# Designing a minibinder against a Patescibacteria aldolase

A tryptophan on one of the target's strands marks this site, with a tyrosine, several lysines and arginines, and a threonine-bearing loop around it. The target is a Patescibacteria group protein annotated as 2,4-dihydroxyhept-2-ene-1,7-dioic acid aldolase, possibly a single domain of it. All structures and binding effects here are predictions, and none has been measured.

Target sequence: MEGAQFDRWNDKKKVINFEGSYPHFLQGQIWWAQLGQNIATEVTGKGKDFLRPVVVVQRVYGNACLAVPLTTIQRRGDYYFSFNDLKGSAQYALLAQVRYLDGKRLKYQRSDIKKDDLGRLQDALCALIKK

Starting binder, 83 residues: QMSLREQYDLFLLIMDLAFALSEGQITKDQFVAKLRGSVTSPDAKRGAERFIRRLRGAGSTAADYQRLMVDYAEGFDRQIARQ

The binder lays helix 1 across the target's W32, Y108 and R110, reaching the T71–I73 loop, while helix 4 faces the target's G47, K48 and K107. Each step alters the parent, meaning the best design so far. Changed residues always belong to the binder.

## 1. E74→S

E74, on helix 4, forms a salt bridge with the target's K48. Replacing it with serine leaves the modelled interface about as good as before, and the parent stays. S74 has no lasting contact, while the binder's Y8 gains a hydrogen bond to the backbone of target Q109. The salt bridge seems dispensable, perhaps because water competes for such charges.

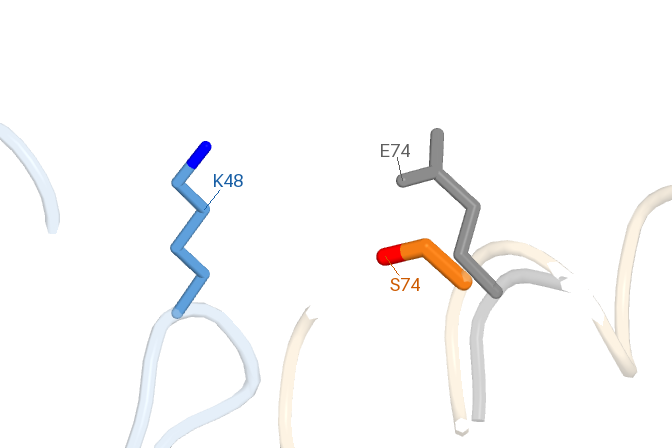
E74→S beside the target's K48, with the old side chain in gray, the new one in orange and target residues in blue. Here and below, any dashes link polar atoms that lie close in one sampled model; the text goes by what most predictions agree on, which may be fewer bonds.

## 2. A58→V

A58 lies in a loop and makes no consistent contact with the target. Valine here is expected to help, and it is carried forward. V58 also stays clear of the target. Elsewhere, the binder's D77 now packs against target Y108, and E74 comes near the like-charged target D49. Any benefit is probably indirect.

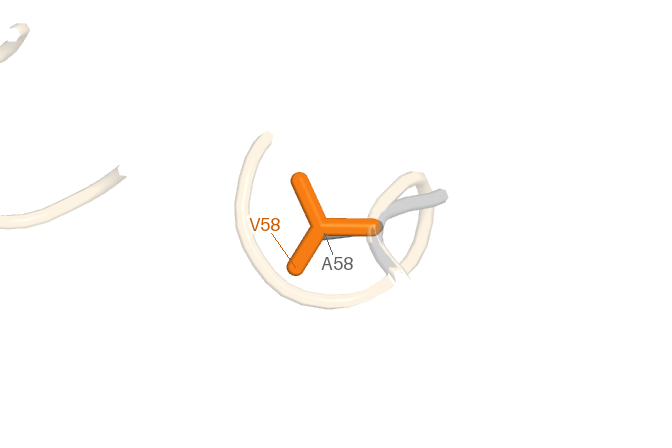
A58→V, with no target residue close enough to draw.

## 3. Y8→L

Y8, on helix 1, only grazes the target's Y108 and Q109. Leucine is predicted to weaken binding sharply and is dropped. The variant has no reliable docked position. So light a contact hardly explains the loss, though tyrosine's reach or polar tip may matter.

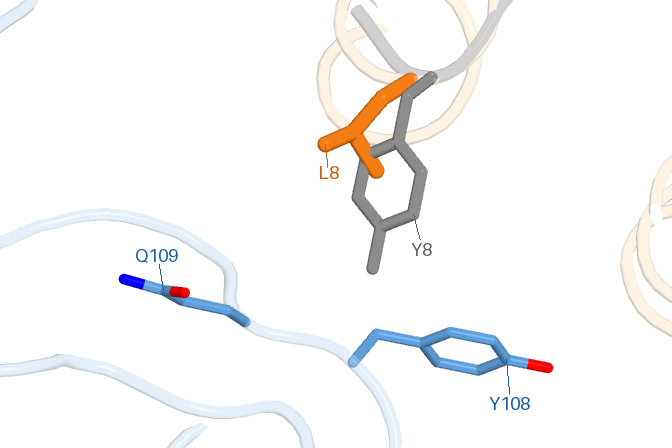
Y8→L on the parent's pose, near the target's Y108 and Q109.

## 4. Q25→L

Q25 sits in the loop after helix 1, resting against the target's T72 and I73. With leucine, the modelled interface deteriorates badly, so glutamine stays. No convincing complex emerges. Leucine might seem a good partner for isoleucine, but this edge may need a side chain that can also face water.

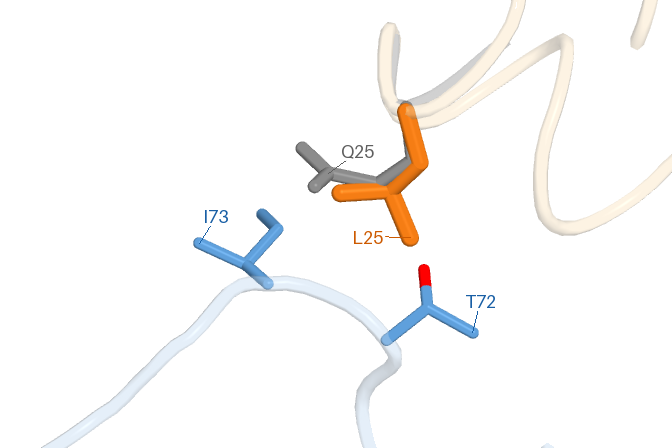
Q25→L on the parent's pose, beside the target's T72 and I73.

## 5. D16→W and F19→E

On helix 1, D16 forms a salt bridge with the target's R110, and F19 nestles among its W32, K46, R52, P53 and T72. The pair of changes is expected to hurt greatly and is discarded. The binder's placement becomes uncertain. Losing a charge pair and putting a carboxylate in the ring's place could both be costly, and their effects cannot be separated.

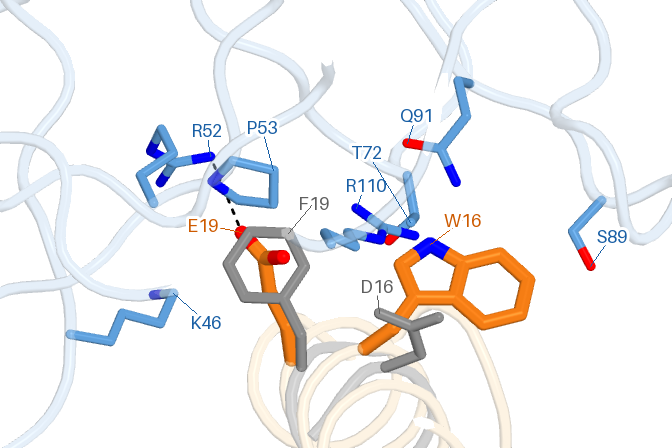
D16→W and F19→E, with target residues including K46, R52, P53, T72 and R110.

## 6. F11→L and F19→R

F11, on helix 1, leans on the target's Y108, while F19 fills the hollow beside target W32. Changing both is predicted to weaken binding severely, and the parent is kept. No dependable binding mode remains. Arginine would bring positive charge near the target's K46 and R52, and leucine offers Y108 less surface, so either could be responsible.

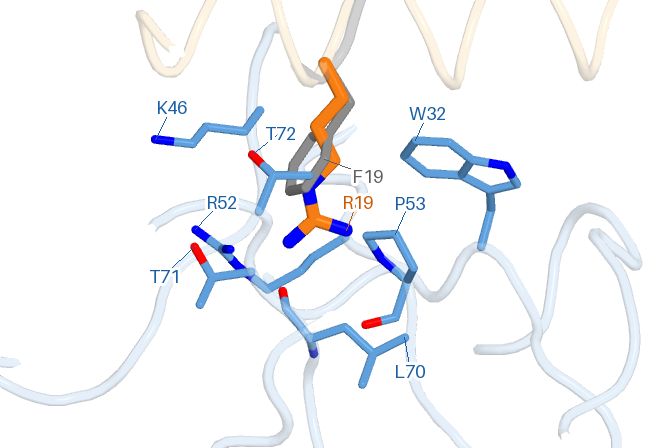
F19→R on the parent's pose, among target residues including W32, K46, R52 and P53.

## 7. Y8→T

Threonine now replaces Y8, which brushes the target's Y108 and Q109. The modelled interface deteriorates sharply, and the change is not kept. The complex cannot be placed with confidence. A hydroxyl alone evidently does not stand in for tyrosine, perhaps because threonine is short and less suited to a helix.

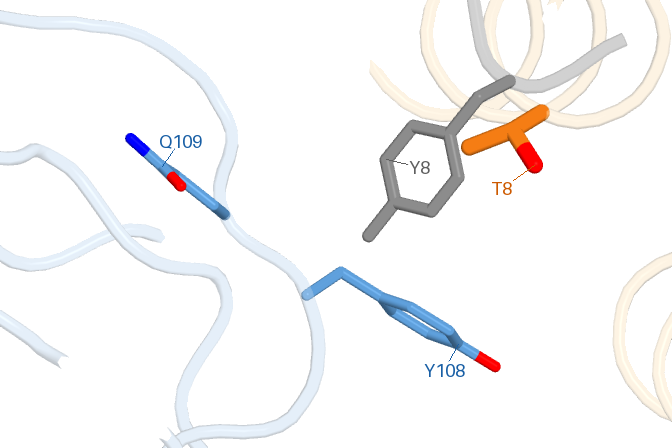
Y8→T near the target's Y108 and Q109.

## 8. A20→G and E23→N

Both positions are on helix 1. A20 just reaches the target's T72, while E23 forms a salt bridge with target R52, hydrogen bonds to T71 and T72, including the latter's backbone, and packs against T71 and I73. Together the changes are expected to hurt badly, so both are dropped. The docking is unresolved. Asparagine lacks glutamate's charge and reach, and glycine may loosen the helix, but neither is tested alone.

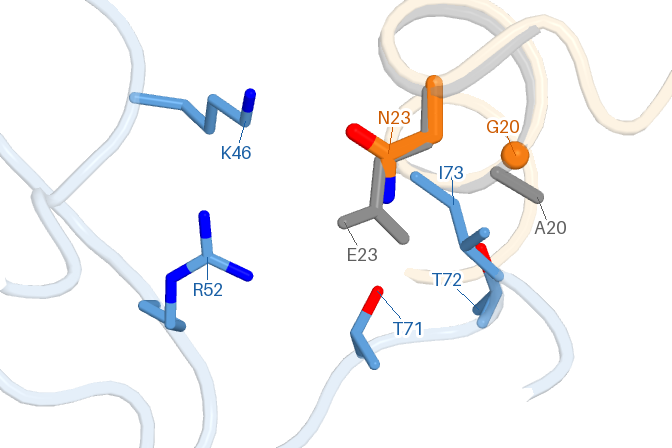
A20→G and E23→N on the parent's pose, with the target's K46, R52, T71, T72 and I73.

## 9. Y8→D and Q66→T

Y8 lightly touches the target's Y108 and Q109, and Q66, on helix 4, lies against target K46. This combination is predicted to weaken binding greatly, leaving the parent in place. No trustworthy arrangement is found. Another short residue at position 8 fits the earlier losses, although Q66→T may contribute.

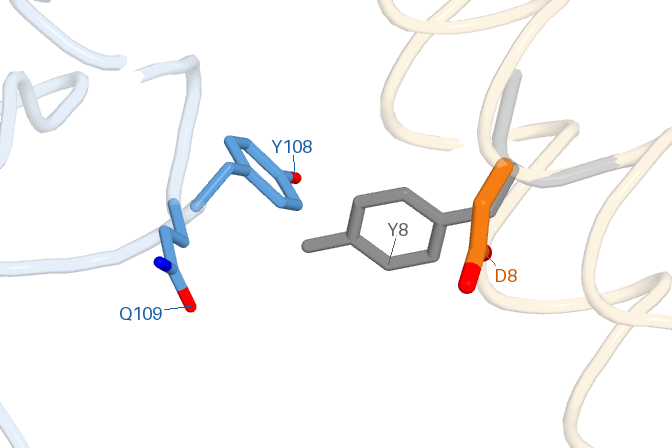
Y8→D on the parent's pose, near the target's Y108 and Q109.

## 10. D77→S

D77, on helix 4, forms a salt bridge with the target's K107 and both hydrogen bonds to and packs against target Y108. Serine makes the modelled interface deteriorate severely, so aspartate stays. The binder has no well-defined position. A small neutral residue presumably cannot hold the lysine and tyrosine together as the carboxylate does.

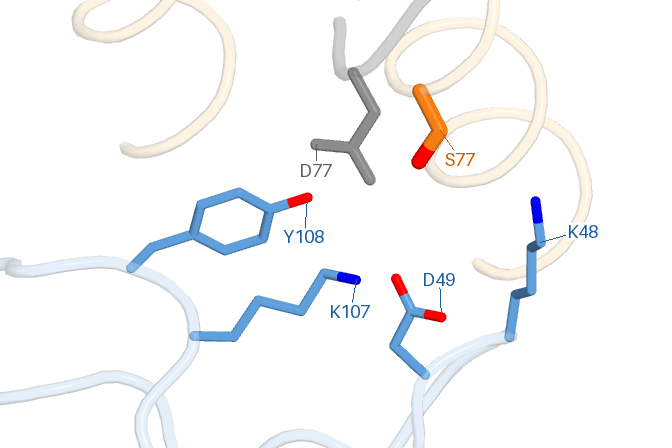
D77→S with the target's K48, D49, K107 and Y108.

## 11. V70→D

V70, on helix 4, rests on the target's G47 and K48. Aspartate is predicted to strengthen binding, and this variant becomes the parent. D70 keeps the packing and adds a hydrogen bond to the K48 backbone, which likely suits this lysine-rich loop. Binder residues L12, D16 and Q66 also gain packing against target Q109, R110 and G47 respectively, and E74 no longer sits close to target D49.

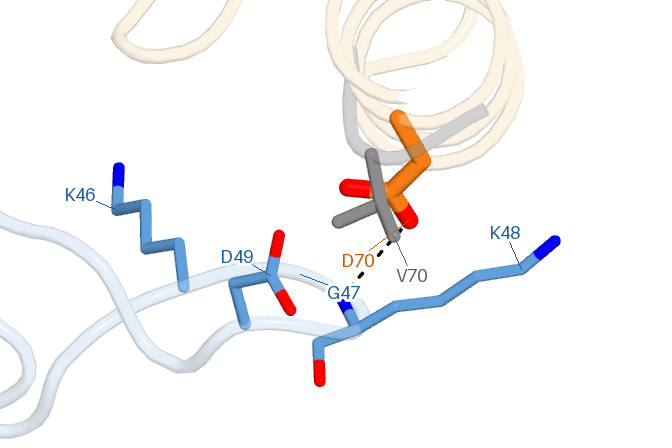
V70→D beside the target's K46, G47, K48 and D49.

## 12. F11→I

F11 packs against the target's Y108. Isoleucine is expected to hurt considerably and is set aside. I11 makes no steady contact, and the binder's L12 loses target Q109 while Q66 loses K46 and G47. New contacts, from the binder's A73 backbone to Y108 and from E74 to target K48, do not compensate. The tyrosine seems to need a larger, flatter partner.

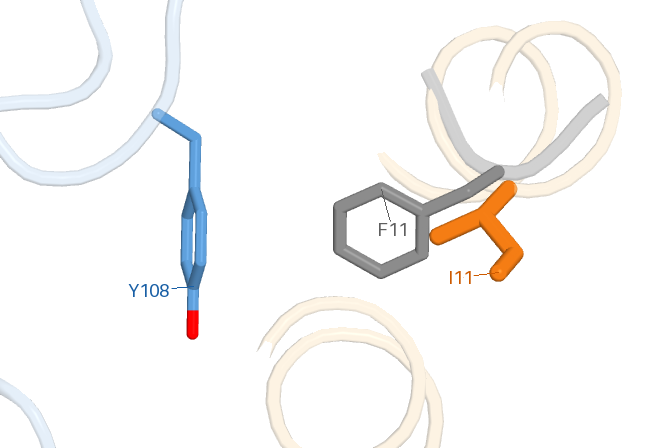
F11→I beside the target's Y108.

## 13. R67→Q

R67, on helix 4, has no persistent contact with the target. The modelled interface improves with glutamine, which joins the parent. Q67 makes no lasting contact either, but the binder's S22 now packs against target K46. Removing a positive charge may ease approach to this basic surface, though the contacts do not establish that.

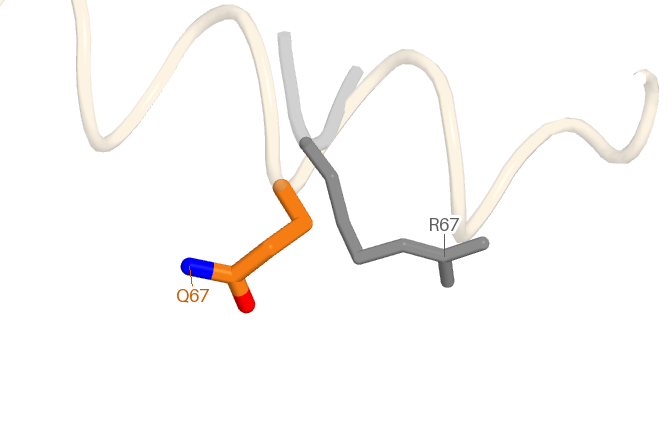
R67→Q, with no target residue near enough to show.

## 14. Y8→R and E74→S

Y8 skims the target's Y108 and Q109, and E74 by now only grazes target K48. The two changes together are expected to help, and both are carried forward. R8 lightly touches Q109, S74 lightly touches K48, and the binder's D77 gains a salt bridge with K48. Serine may free that lysine for D77, while arginine, like tyrosine, is long with a polar end. E74→S was neutral in an earlier parent, so neither change can safely take the credit here.

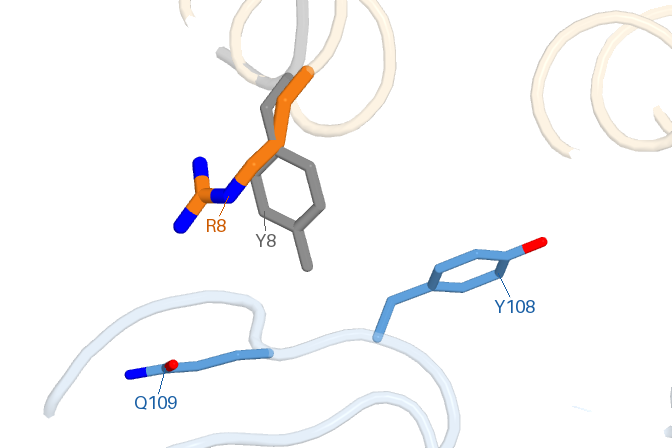
Y8→R near the target's Y108 and Q109.

## 15. M15→I

M15, on helix 1, packs against both W32 and Y108 of the target. Isoleucine is predicted to weaken binding greatly, and methionine is retained. I15 keeps W32 but loses Y108, although the binder's R8 gains a hydrogen bond to the backbone of target Q109. A long, flexible side chain probably spans the rings better than a branched one.

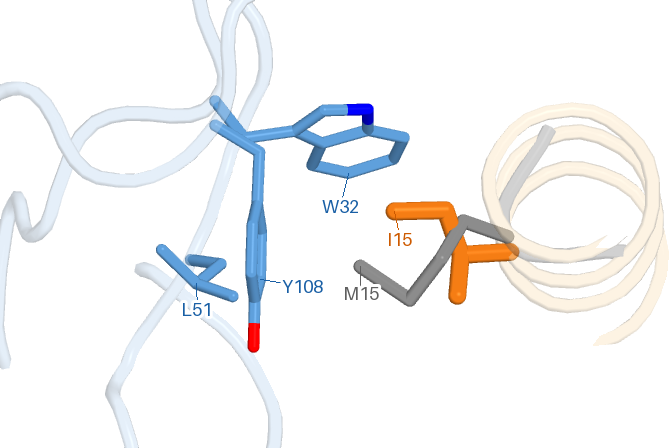
M15→I with the target's W32, L51 and Y108.

## 16. E23→Y

E23 links the target's R52 to its T71–I73 loop through a salt bridge, hydrogen bonds and packing. With tyrosine, the modelled interface deteriorates drastically, so the parent stands. No credible docking results. This change isolates position 23 and suggests that a bulky neutral ring cannot replace the carboxylate.

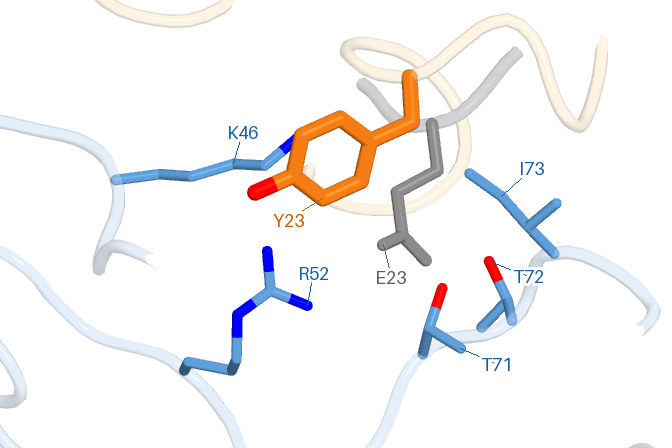
E23→Y on the parent's pose, with the target's K46, R52, T71, T72 and I73.

## 17. L12→N

L12, on helix 1, lies along the target's R110. Asparagine is expected to hurt and is not adopted. N12 still packs there and hydrogen bonds to the backbone of target Q109 and R110, while the binder's E23 and Q66 gain packing on target K46. However, M15 loses target Y108, F19 loses T72, Q66 loses G47, and D16 nears the like-charged target D85. The new bonds may pull the helix away from a better fit.

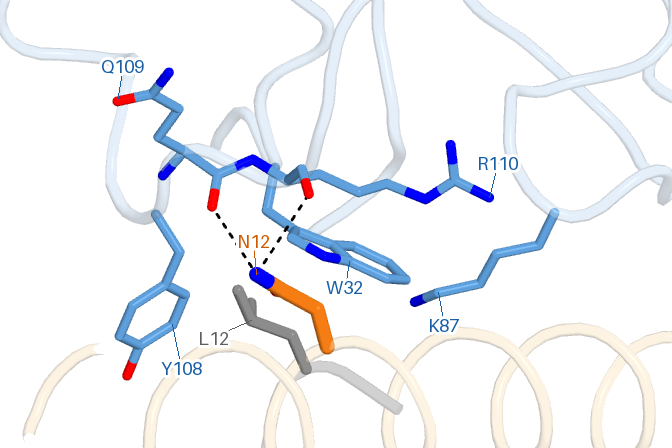
L12→N with the target's W32, K87, Y108, Q109 and R110.

## 18. L12→M and D16→L

L12 and D16 both pack against the target's R110, and D16 forms salt bridges with it and with target K87. The double change is predicted to weaken binding sharply and is discarded. M12 packs on target Q109 and R110, and L16 on R110, but the salt bridges are gone. The binder's M15 also loses Y108, S22 its packing on K46, and D77 its bridge to K48, despite new contacts from A20, S74 and D77. Losing the acid is a plausible cause, though methionine may share the blame.

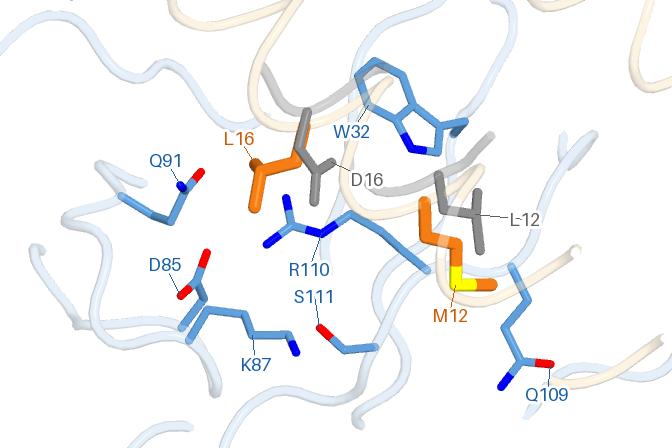
L12→M and D16→L, with target residues including K87, Q109 and R110.

## What this target wants

The best design comes from step 14 and carries Y8→R, A58→V, R67→Q, V70→D and E74→S. Its modelled interface is confidently placed and greatly improved over the start.

Final sequence: QMSLREQRDLFLLIMDLAFALSEGQITKDQFVAKLRGSVTSPDAKRGAERFIRRLRGVGSTAADYQQLMDDYASGFDRQIARQ

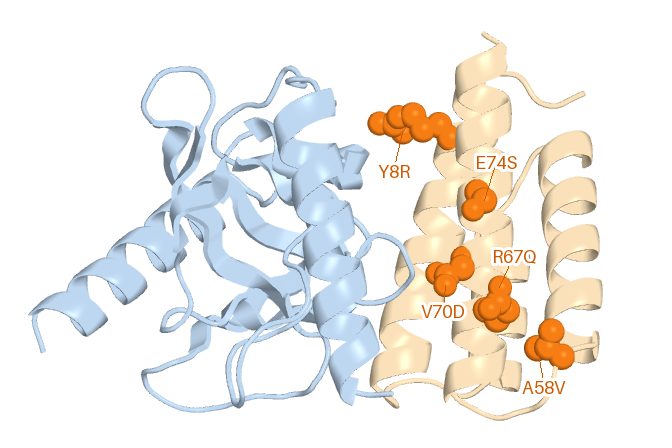
The final complex, with the target in pale blue, the binder in pale orange and side chains that differ from the start as orange spheres.

The predictions favor a nonpolar strip on helix 1: aromatic F11 against the target's Y108, flexible M15 spanning W32 and Y108, and L12 along R110. F19 fills the hollow by W32 and P53, though its charged replacements were tried only alongside other changes.

Around that strip, they favor acids at particular sites. The binder's E23 meets target R52 and the T71–T72 pair, D77 meets K48, K107 and Y108, and D70 meets the K48 backbone. D16 pairs with K87 and R110, with support only from paired changes. The acid at binder position 74 appears optional.

At the edges, the models prefer glutamine at binder position 25 and a long, polar-ended residue at 8, with valine at 58 and glutamine at 67 away from the contact surface. They argue against isoleucine at 11 or 15, shorter residues at 8, and giving up packing or the key carboxylates, even in return for new hydrogen bonds.